Shaping an antibody Fv against a DUF2218 protein

The binder covered a mostly helical surface of a DUF2218 domain-containing protein from Roseobacteraceae, where phenylalanines and other nonpolar residues lay among histidines and positively charged side chains. All structures and effects on binding came from computer modelling rather than measurement.

Target sequence: MFTSTAKFTTQRASGYLQQLCKHFAHKIEVQFDATSGLITFPFGQCVLAAEDGVLEFTVSGETQADLTQTRRVIASHFERFAFREHPKLDWQPVVSA

Starting antibody Fv: VH: EVQLQQSGPELVRPGASMKISCKASGYTFTDYDMNWVKQSHGKNLEWIGLIYPLSGYTSYNQKFKGKATLTVDKSSSTAYMELLSLTSEDSAVYYCARLRYPSRGGEEGLYWGQGTTLTVSS VL: QAVVTQESALTTSPGETVTLTCRSSTGADEDSPYLNWVQEKPDHLFTGLIGGTSNRAPGVPARFSGSLIGDKAALTITGAQTEDEAIYFCALVDVFDWVFGGGTKLTVL

The prefixes H: and L: mark the binder's heavy and light chains, each numbered sequentially, and target residues carry no prefix. Each design was made from the best design so far.

The first design carried L:G52D in CDR-L2, and its predicted binding was impaired relative to the start. L:Gly52 had only grazed Arg80, and with aspartate there the binder could not be placed reliably. An acid near arginine looks attractive, but this loop may have needed glycine's small size or backbone freedom. The replacement was dropped.

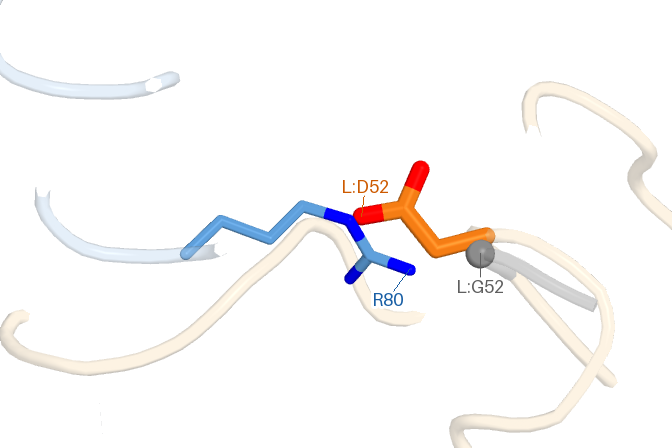
L:G52D laid onto the earlier pose near target Arg80, with the old residue gray, the new one orange and the target blue. Throughout, dashed lines are the polar contacts of just the one model drawn; the discussion ignores those that don't recur across predictions.

With H:D33A, H:G105R and L:F96I, the complex was predicted to be far less stable than the starting one. H:Asp33 had formed a salt bridge with Arg72, L:Phe96 in CDR-L3 had rested against Phe24, Lys27, Ile28, Phe41 and Phe43, and H:Gly105 had made no lasting contact. No dependable arrangement emerged. Removing either the charge or the aromatic ring could have been costly, and all three replacements were discarded.

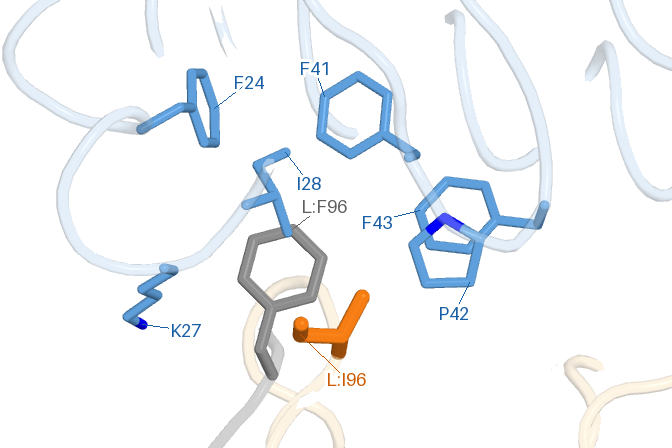
L:F96I with target Phe24, Lys27, Ile28, Phe41, Pro42 and Phe43.

Modelling indicated that L:Y34F in CDR-L1 would probably improve binding. The tyrosine had packed against His23, whereas phenylalanine also reached His77, Arg80 and Phe81, and L:Glu30 gained a backbone hydrogen bond to His23. Shedding the polar hydroxyl plausibly let the ring settle more snugly among these side chains. This became the best design so far.

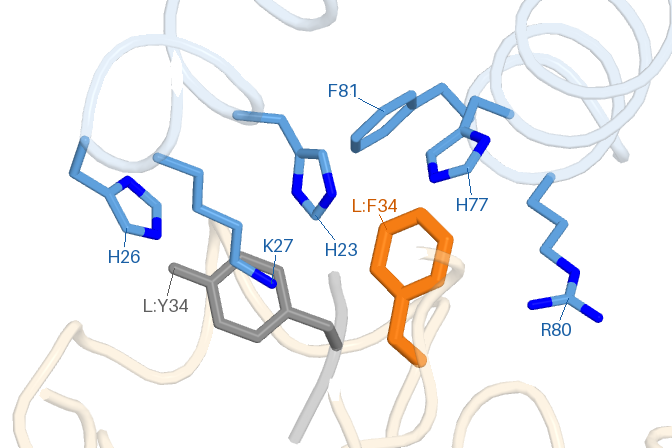
L:Y34F with target His23, His77, Arg80 and Phe81.

A design combining H:Y57T with the reversal L:F34Y was predicted to fall far short of the best design so far. H:Tyr57 in CDR-H2 had lain against Pro42, Phe43 and Gln69, a span that threonine would struggle to cover, and the reversal undid the preceding gain. The new complex was too uncertain to interpret, and neither replacement was kept.

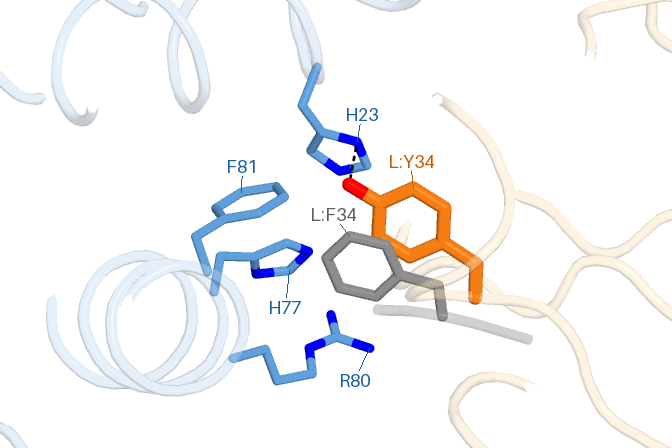
L:F34Y with target His23, His77, Arg80 and Phe81.

The H:L99K design was dropped for weaker predicted binding. This CDR-H3 leucine had just brushed Arg80, and lysine found no steady partner. H:Thr30 and H:Asp31 gained polar contacts with Arg72, but H:Tyr57 left Gln69 and L:Glu30 lost its bond to His23, suggesting that the cost was indirect.

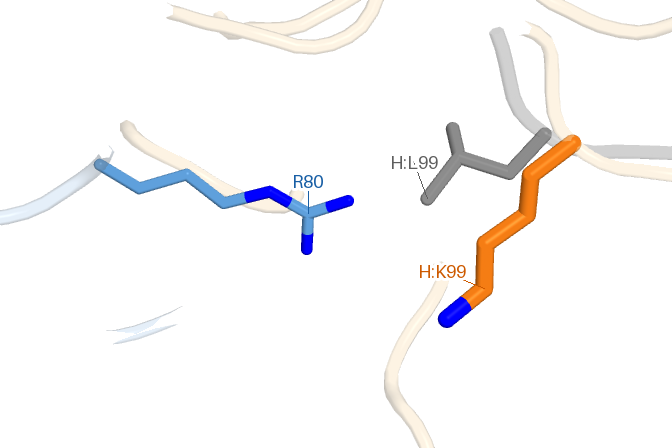
H:L99K with target Arg80.

Predicted binding improved under H:Y52M and H:E108D. In CDR-H2, methionine kept the tyrosine's contact with Gln69 and exchanged Arg72 for Phe43, a natural partner for a flexible nonpolar side chain. In CDR-H3, the shorter acid preserved the salt bridge to Arg80. Arg72 gained a backbone hydrogen bond with H:Thr30, plus packing and a salt bridge with H:Asp31, while Gln69 lost its hydrogen bond with H:Ser55 and its contact with H:Tyr57. Both replacements were carried forward, their separate contributions unknown.

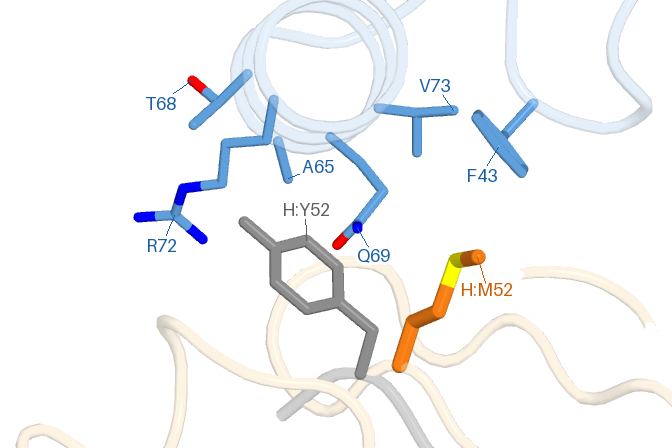
H:Y52M with target Phe43, Gln69, Arg72 and neighbouring residues.

Once the binder acquired L:F34I and L:D97L, the complex was expected to be less stable. Isoleucine retained His23, Arg80 and Phe81 but missed His77, and leucine could not replace the salt bridge from L:Asp97 to Lys27. L:Pro33 also lost its hold on Arg80 and Phe81. New contacts from H:Tyr101 to Arg80 and L:Glu30 to His23 apparently did not compensate, and the pair was set aside.

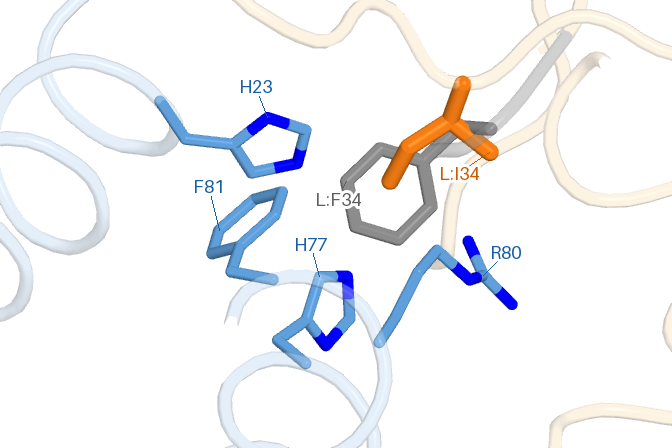
L:F34I with target His23, His77, Arg80 and Phe81.

H:L54R in CDR-H2 was predicted to compromise binding severely. Leucine had packed against Ala65 and Thr68, but arginine kept only Ala65. The bond from H:Thr30 to Arg72 and the contact from H:Tyr101 to Ser76 disappeared too. A long, charged side chain probably suited this small patch poorly, especially near Arg72, so leucine stayed.

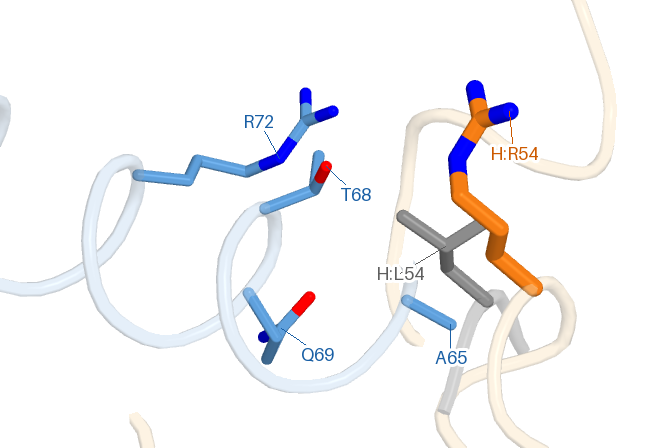
H:L54R with target Ala65, Thr68, Gln69 and Arg72.

With H:D31E, L:F34V and L:D97V, the modelled binder underperformed the best design so far. Glutamate scarcely reached Arg72, where aspartate had made a salt bridge. L:Val34 retained only Arg80 of the ring's partners, and L:Val97 lost Lys27. The binder shifted, bringing H:Arg104 to Phe83 and L:Asp94 to His26 and Lys27, while H:Tyr101 left Ser76 and both H:Pro102 and H:Asp108 lost their interactions with Arg80. No single replacement could be blamed, and none was retained.

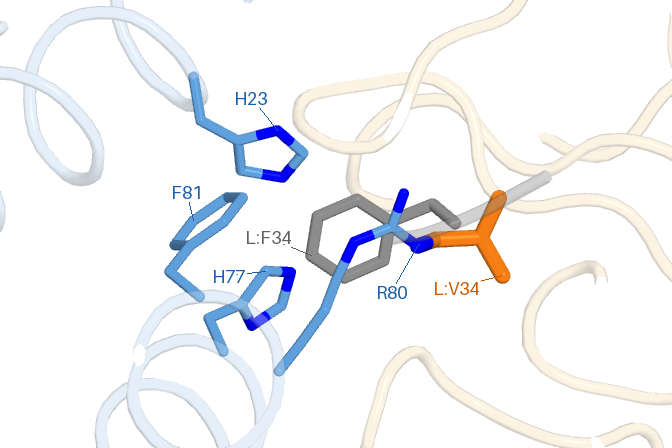
L:F34V with target His23, His77, Arg80 and Phe81.

The H:S55N design was a keeper, with stronger predicted binding. Serine in CDR-H2 had touched only Gln69, while asparagine packed against Ala65, Asp66 and Gln69 and hydrogen-bonded to Asp66. Its amide seemed to supply the extra reach needed to donate a bond to that residue.

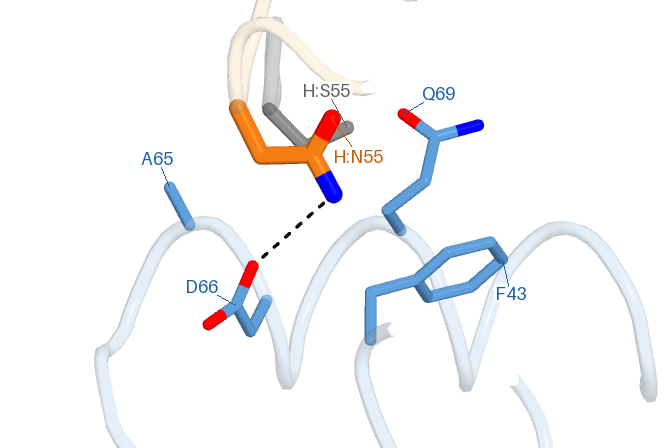
H:S55N with target Phe43, Ala65, Asp66 and Gln69.

Computed binding was impaired under H:S103K and L:D94G. The heavy-chain replacement merely traded a glancing contact with Arg80 for one with Glu79. In CDR-L3, however, glycine erased hydrogen bonds to His23 and His77 and a salt bridge with Lys27, the likelier source of harm. H:Glu107 gained contact with Arg80, but H:Asp108 and L:Pro33 lost their polar bonds to it, and H:Asn55 stopped packing against Asp66. Both replacements were dropped.

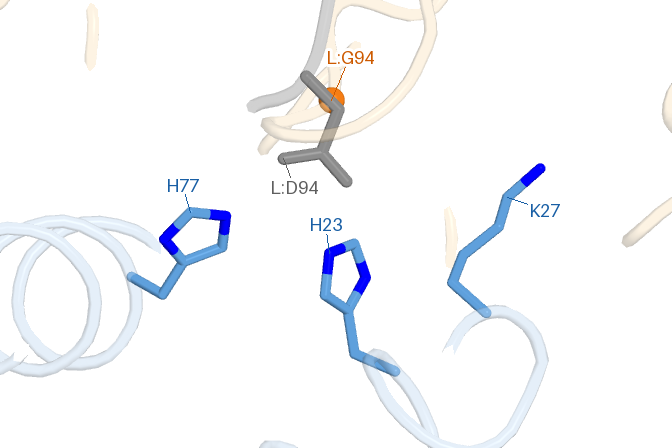
L:D94G with target His23, Lys27 and His77.

Given H:N55L, H:Y57L and H:Y101W, the complex was predicted to be much less stable. Previously H:Asn55 had bonded to Asp66, H:Tyr57 had covered Pro42 and Phe43, and the backbone of H:Tyr101 had bonded to Arg80. The binder now had no trustworthy placement, so the missing amide and the missing H:Tyr57 ring were only suspects. The design was abandoned.

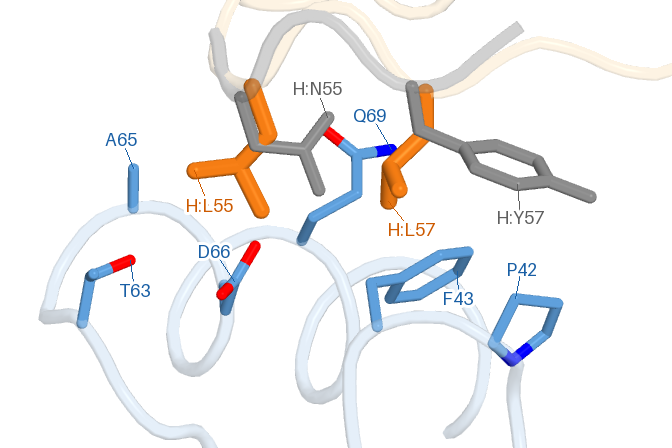
H:N55L and H:Y57L laid onto the earlier pose, with target Pro42, Phe43, Ala65, Asp66 and Gln69.

By prediction, H:L54H would greatly weaken binding. Histidine kept Ala65, gave up Thr68, packed against Gln69 and formed hydrogen bonds to Asp66 and Gln69, while H:Arg104 gained contact with Lys88. These contacts did not explain so large a loss, although new hydrogen bonds need not repay the cost of stripping water from polar groups. Leucine again stayed.

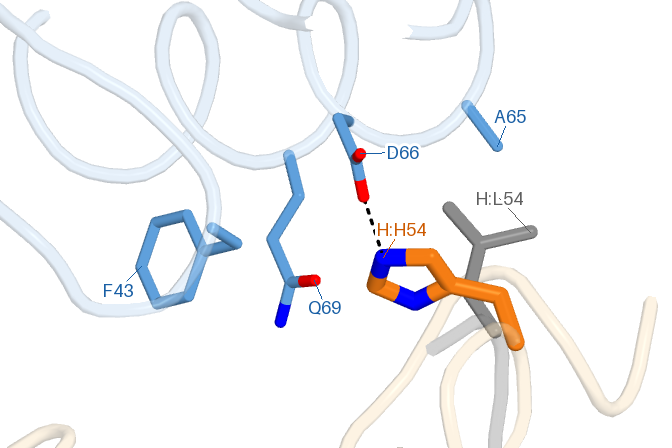
H:L54H with target Phe43, Ala65, Asp66 and Gln69, the old binder laid onto the new pose.

With L:P33N in CDR-L1, the binder was predicted to perform about like the best design so far. Both residues packed against Arg80 and Phe81 and bonded to Arg80 through the backbone, an interaction that can survive a change of side chain. Proline remained in place.

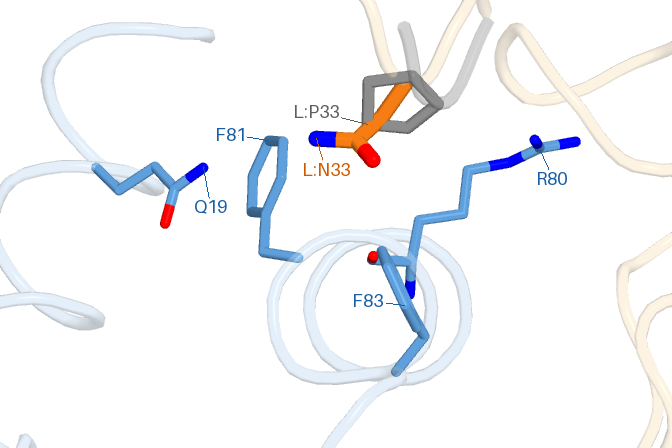
L:P33N with target Gln19, Arg80, Phe81 and Phe83.

The design combining H:L99K, H:Y101E and L:P33N was kept whole, being predicted to bind better. Lysine lost leucine's faint touch on Arg80, glutamate exchanged a backbone bond to Arg80 for a marginal contact with Ser76, and asparagine reproduced proline's contacts. Nothing in these contacts explained the gain. Because H:L99K alone had been unfavourable in an earlier background and L:P33N neutral, the result suggested that a replacement's effect can depend on its neighbours.

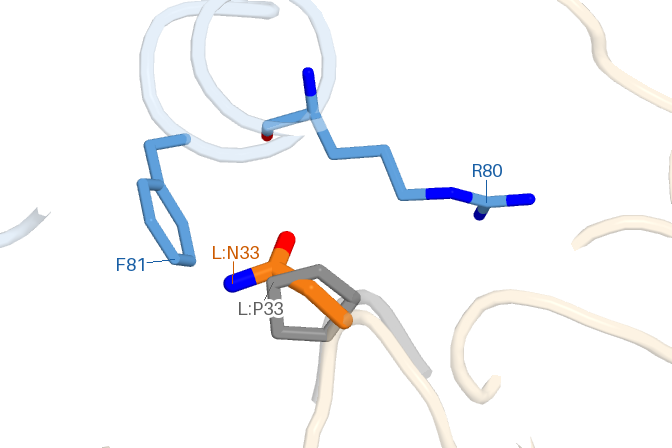
L:P33N with target Arg80 and Phe81.

Predicted binding was essentially preserved under H:D31S in CDR-H1. By this stage the aspartate only skimmed Arg72, and serine did likewise, so there was apparently little to lose. The replacement was not adopted.

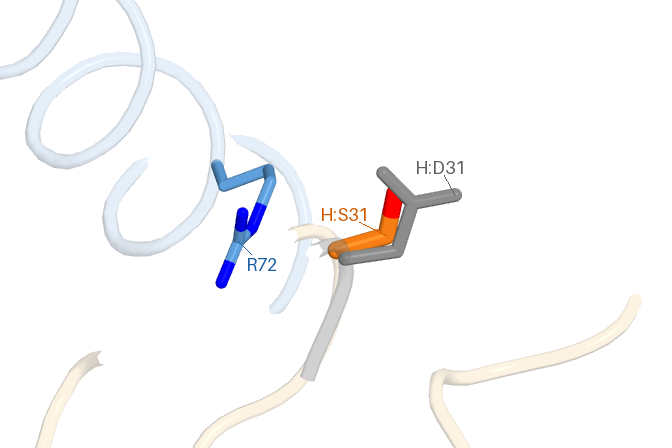
H:D31S with target Arg72.

With H:Y57E and L:V95L, the complex was expected to be far less stable. H:Tyr57 had covered Pro42 and Phe43, and L:Val95 in CDR-L3 had sat against Val73 and His77. No convincing binding geometry was found. A charge on a nonpolar patch, crowding by the larger leucine, or both could have been responsible, and the pair was rejected.

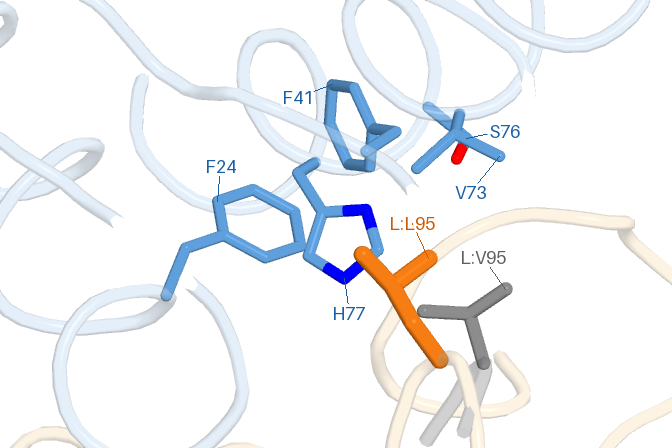
L:V95L laid onto the earlier pose, with target Phe24, Phe41, Val73, Ser76 and His77.

The design with H:L54F and H:P102K was dropped, its predicted binding far worse. Phenylalanine still touched Ala65 and Thr68, but lysine lost proline's packing against Arg80. The H:Asp108 salt bridge to Arg80, the H:Thr30 bond to Arg72 and the L:Asn33 contact with Phe81 also vanished. Either the bulkier ring or a positive charge near Arg80 might have unsettled the interface.

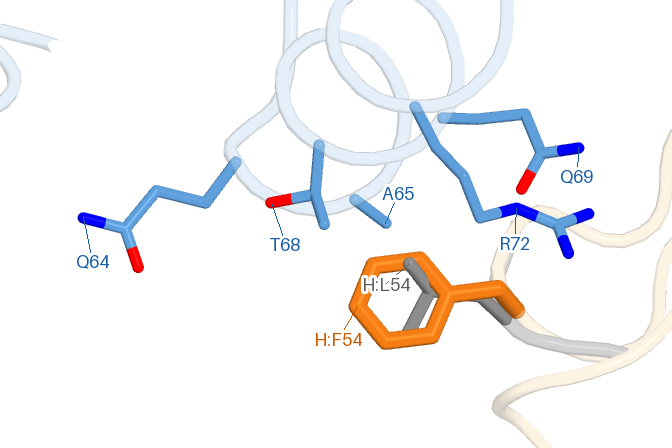
H:L54F with target Gln64, Ala65, Thr68, Gln69 and Arg72.

The best design overall carried H:Y52M, H:S55N, H:L99K, H:Y101E, H:E108D, L:P33N and L:Y34F. It had a confidently modelled interface and was predicted to bind far better than the start.

Final sequence: VH: EVQLQQSGPELVRPGASMKISCKASGYTFTDYDMNWVKQSHGKNLEWIGLIMPLNGYTSYNQKFKGKATLTVDKSSSTAYMELLSLTSEDSAVYYCARKREPSRGGEDGLYWGQGTTLTVSS VL: QAVVTQESALTTSPGETVTLTCRSSTGADEDSNFLNWVQEKPDHLFTGLIGGTSNRAPGVPARFSGSLIGDKAALTITGAQTEDEAIYFCALVDVFDWVFGGGTKLTVL

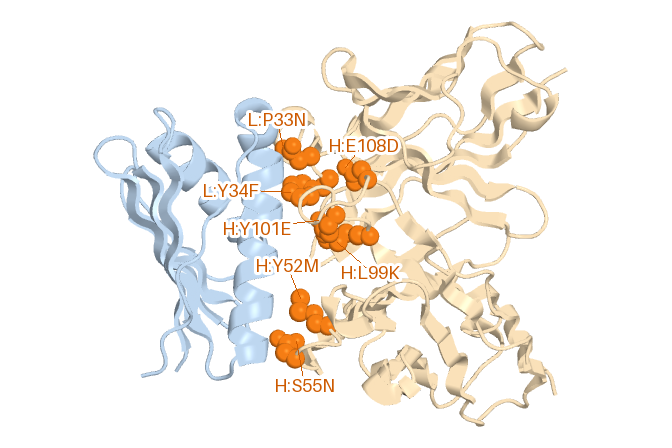
The final complex, with the target pale blue, the binder pale orange and side chains that differ from the start as orange spheres.

Across this surface, the predictions favoured closely fitted nonpolar side chains: L:Phe34 among His23, His77, Arg80 and Phe81, and H:Leu54 on Ala65 and Thr68. They also favoured keeping L:Phe96 against the cluster of Phe24, Phe41 and Phe43, H:Tyr57 over Pro42 and Phe43, and a compact L:Val95, although these were only changed alongside other positions. H:Met52, likewise never tested alone, added contact with Phe43.

Around that packing, the favoured designs offered an amide at H:Asn55 for Asp66, acids at L:Asp94 and L:Asp97 for Lys27, and an acid at H:Asp108 for Arg80. Serine at H:31 and either proline or asparagine at L:33 were tolerated. The predictions argued against arginine or histidine at H:54, aspartate at L:52 and tyrosine at L:34, and against combinations that stripped the aromatic rings from H:57, L:34 or L:96 or removed the acids facing Lys27.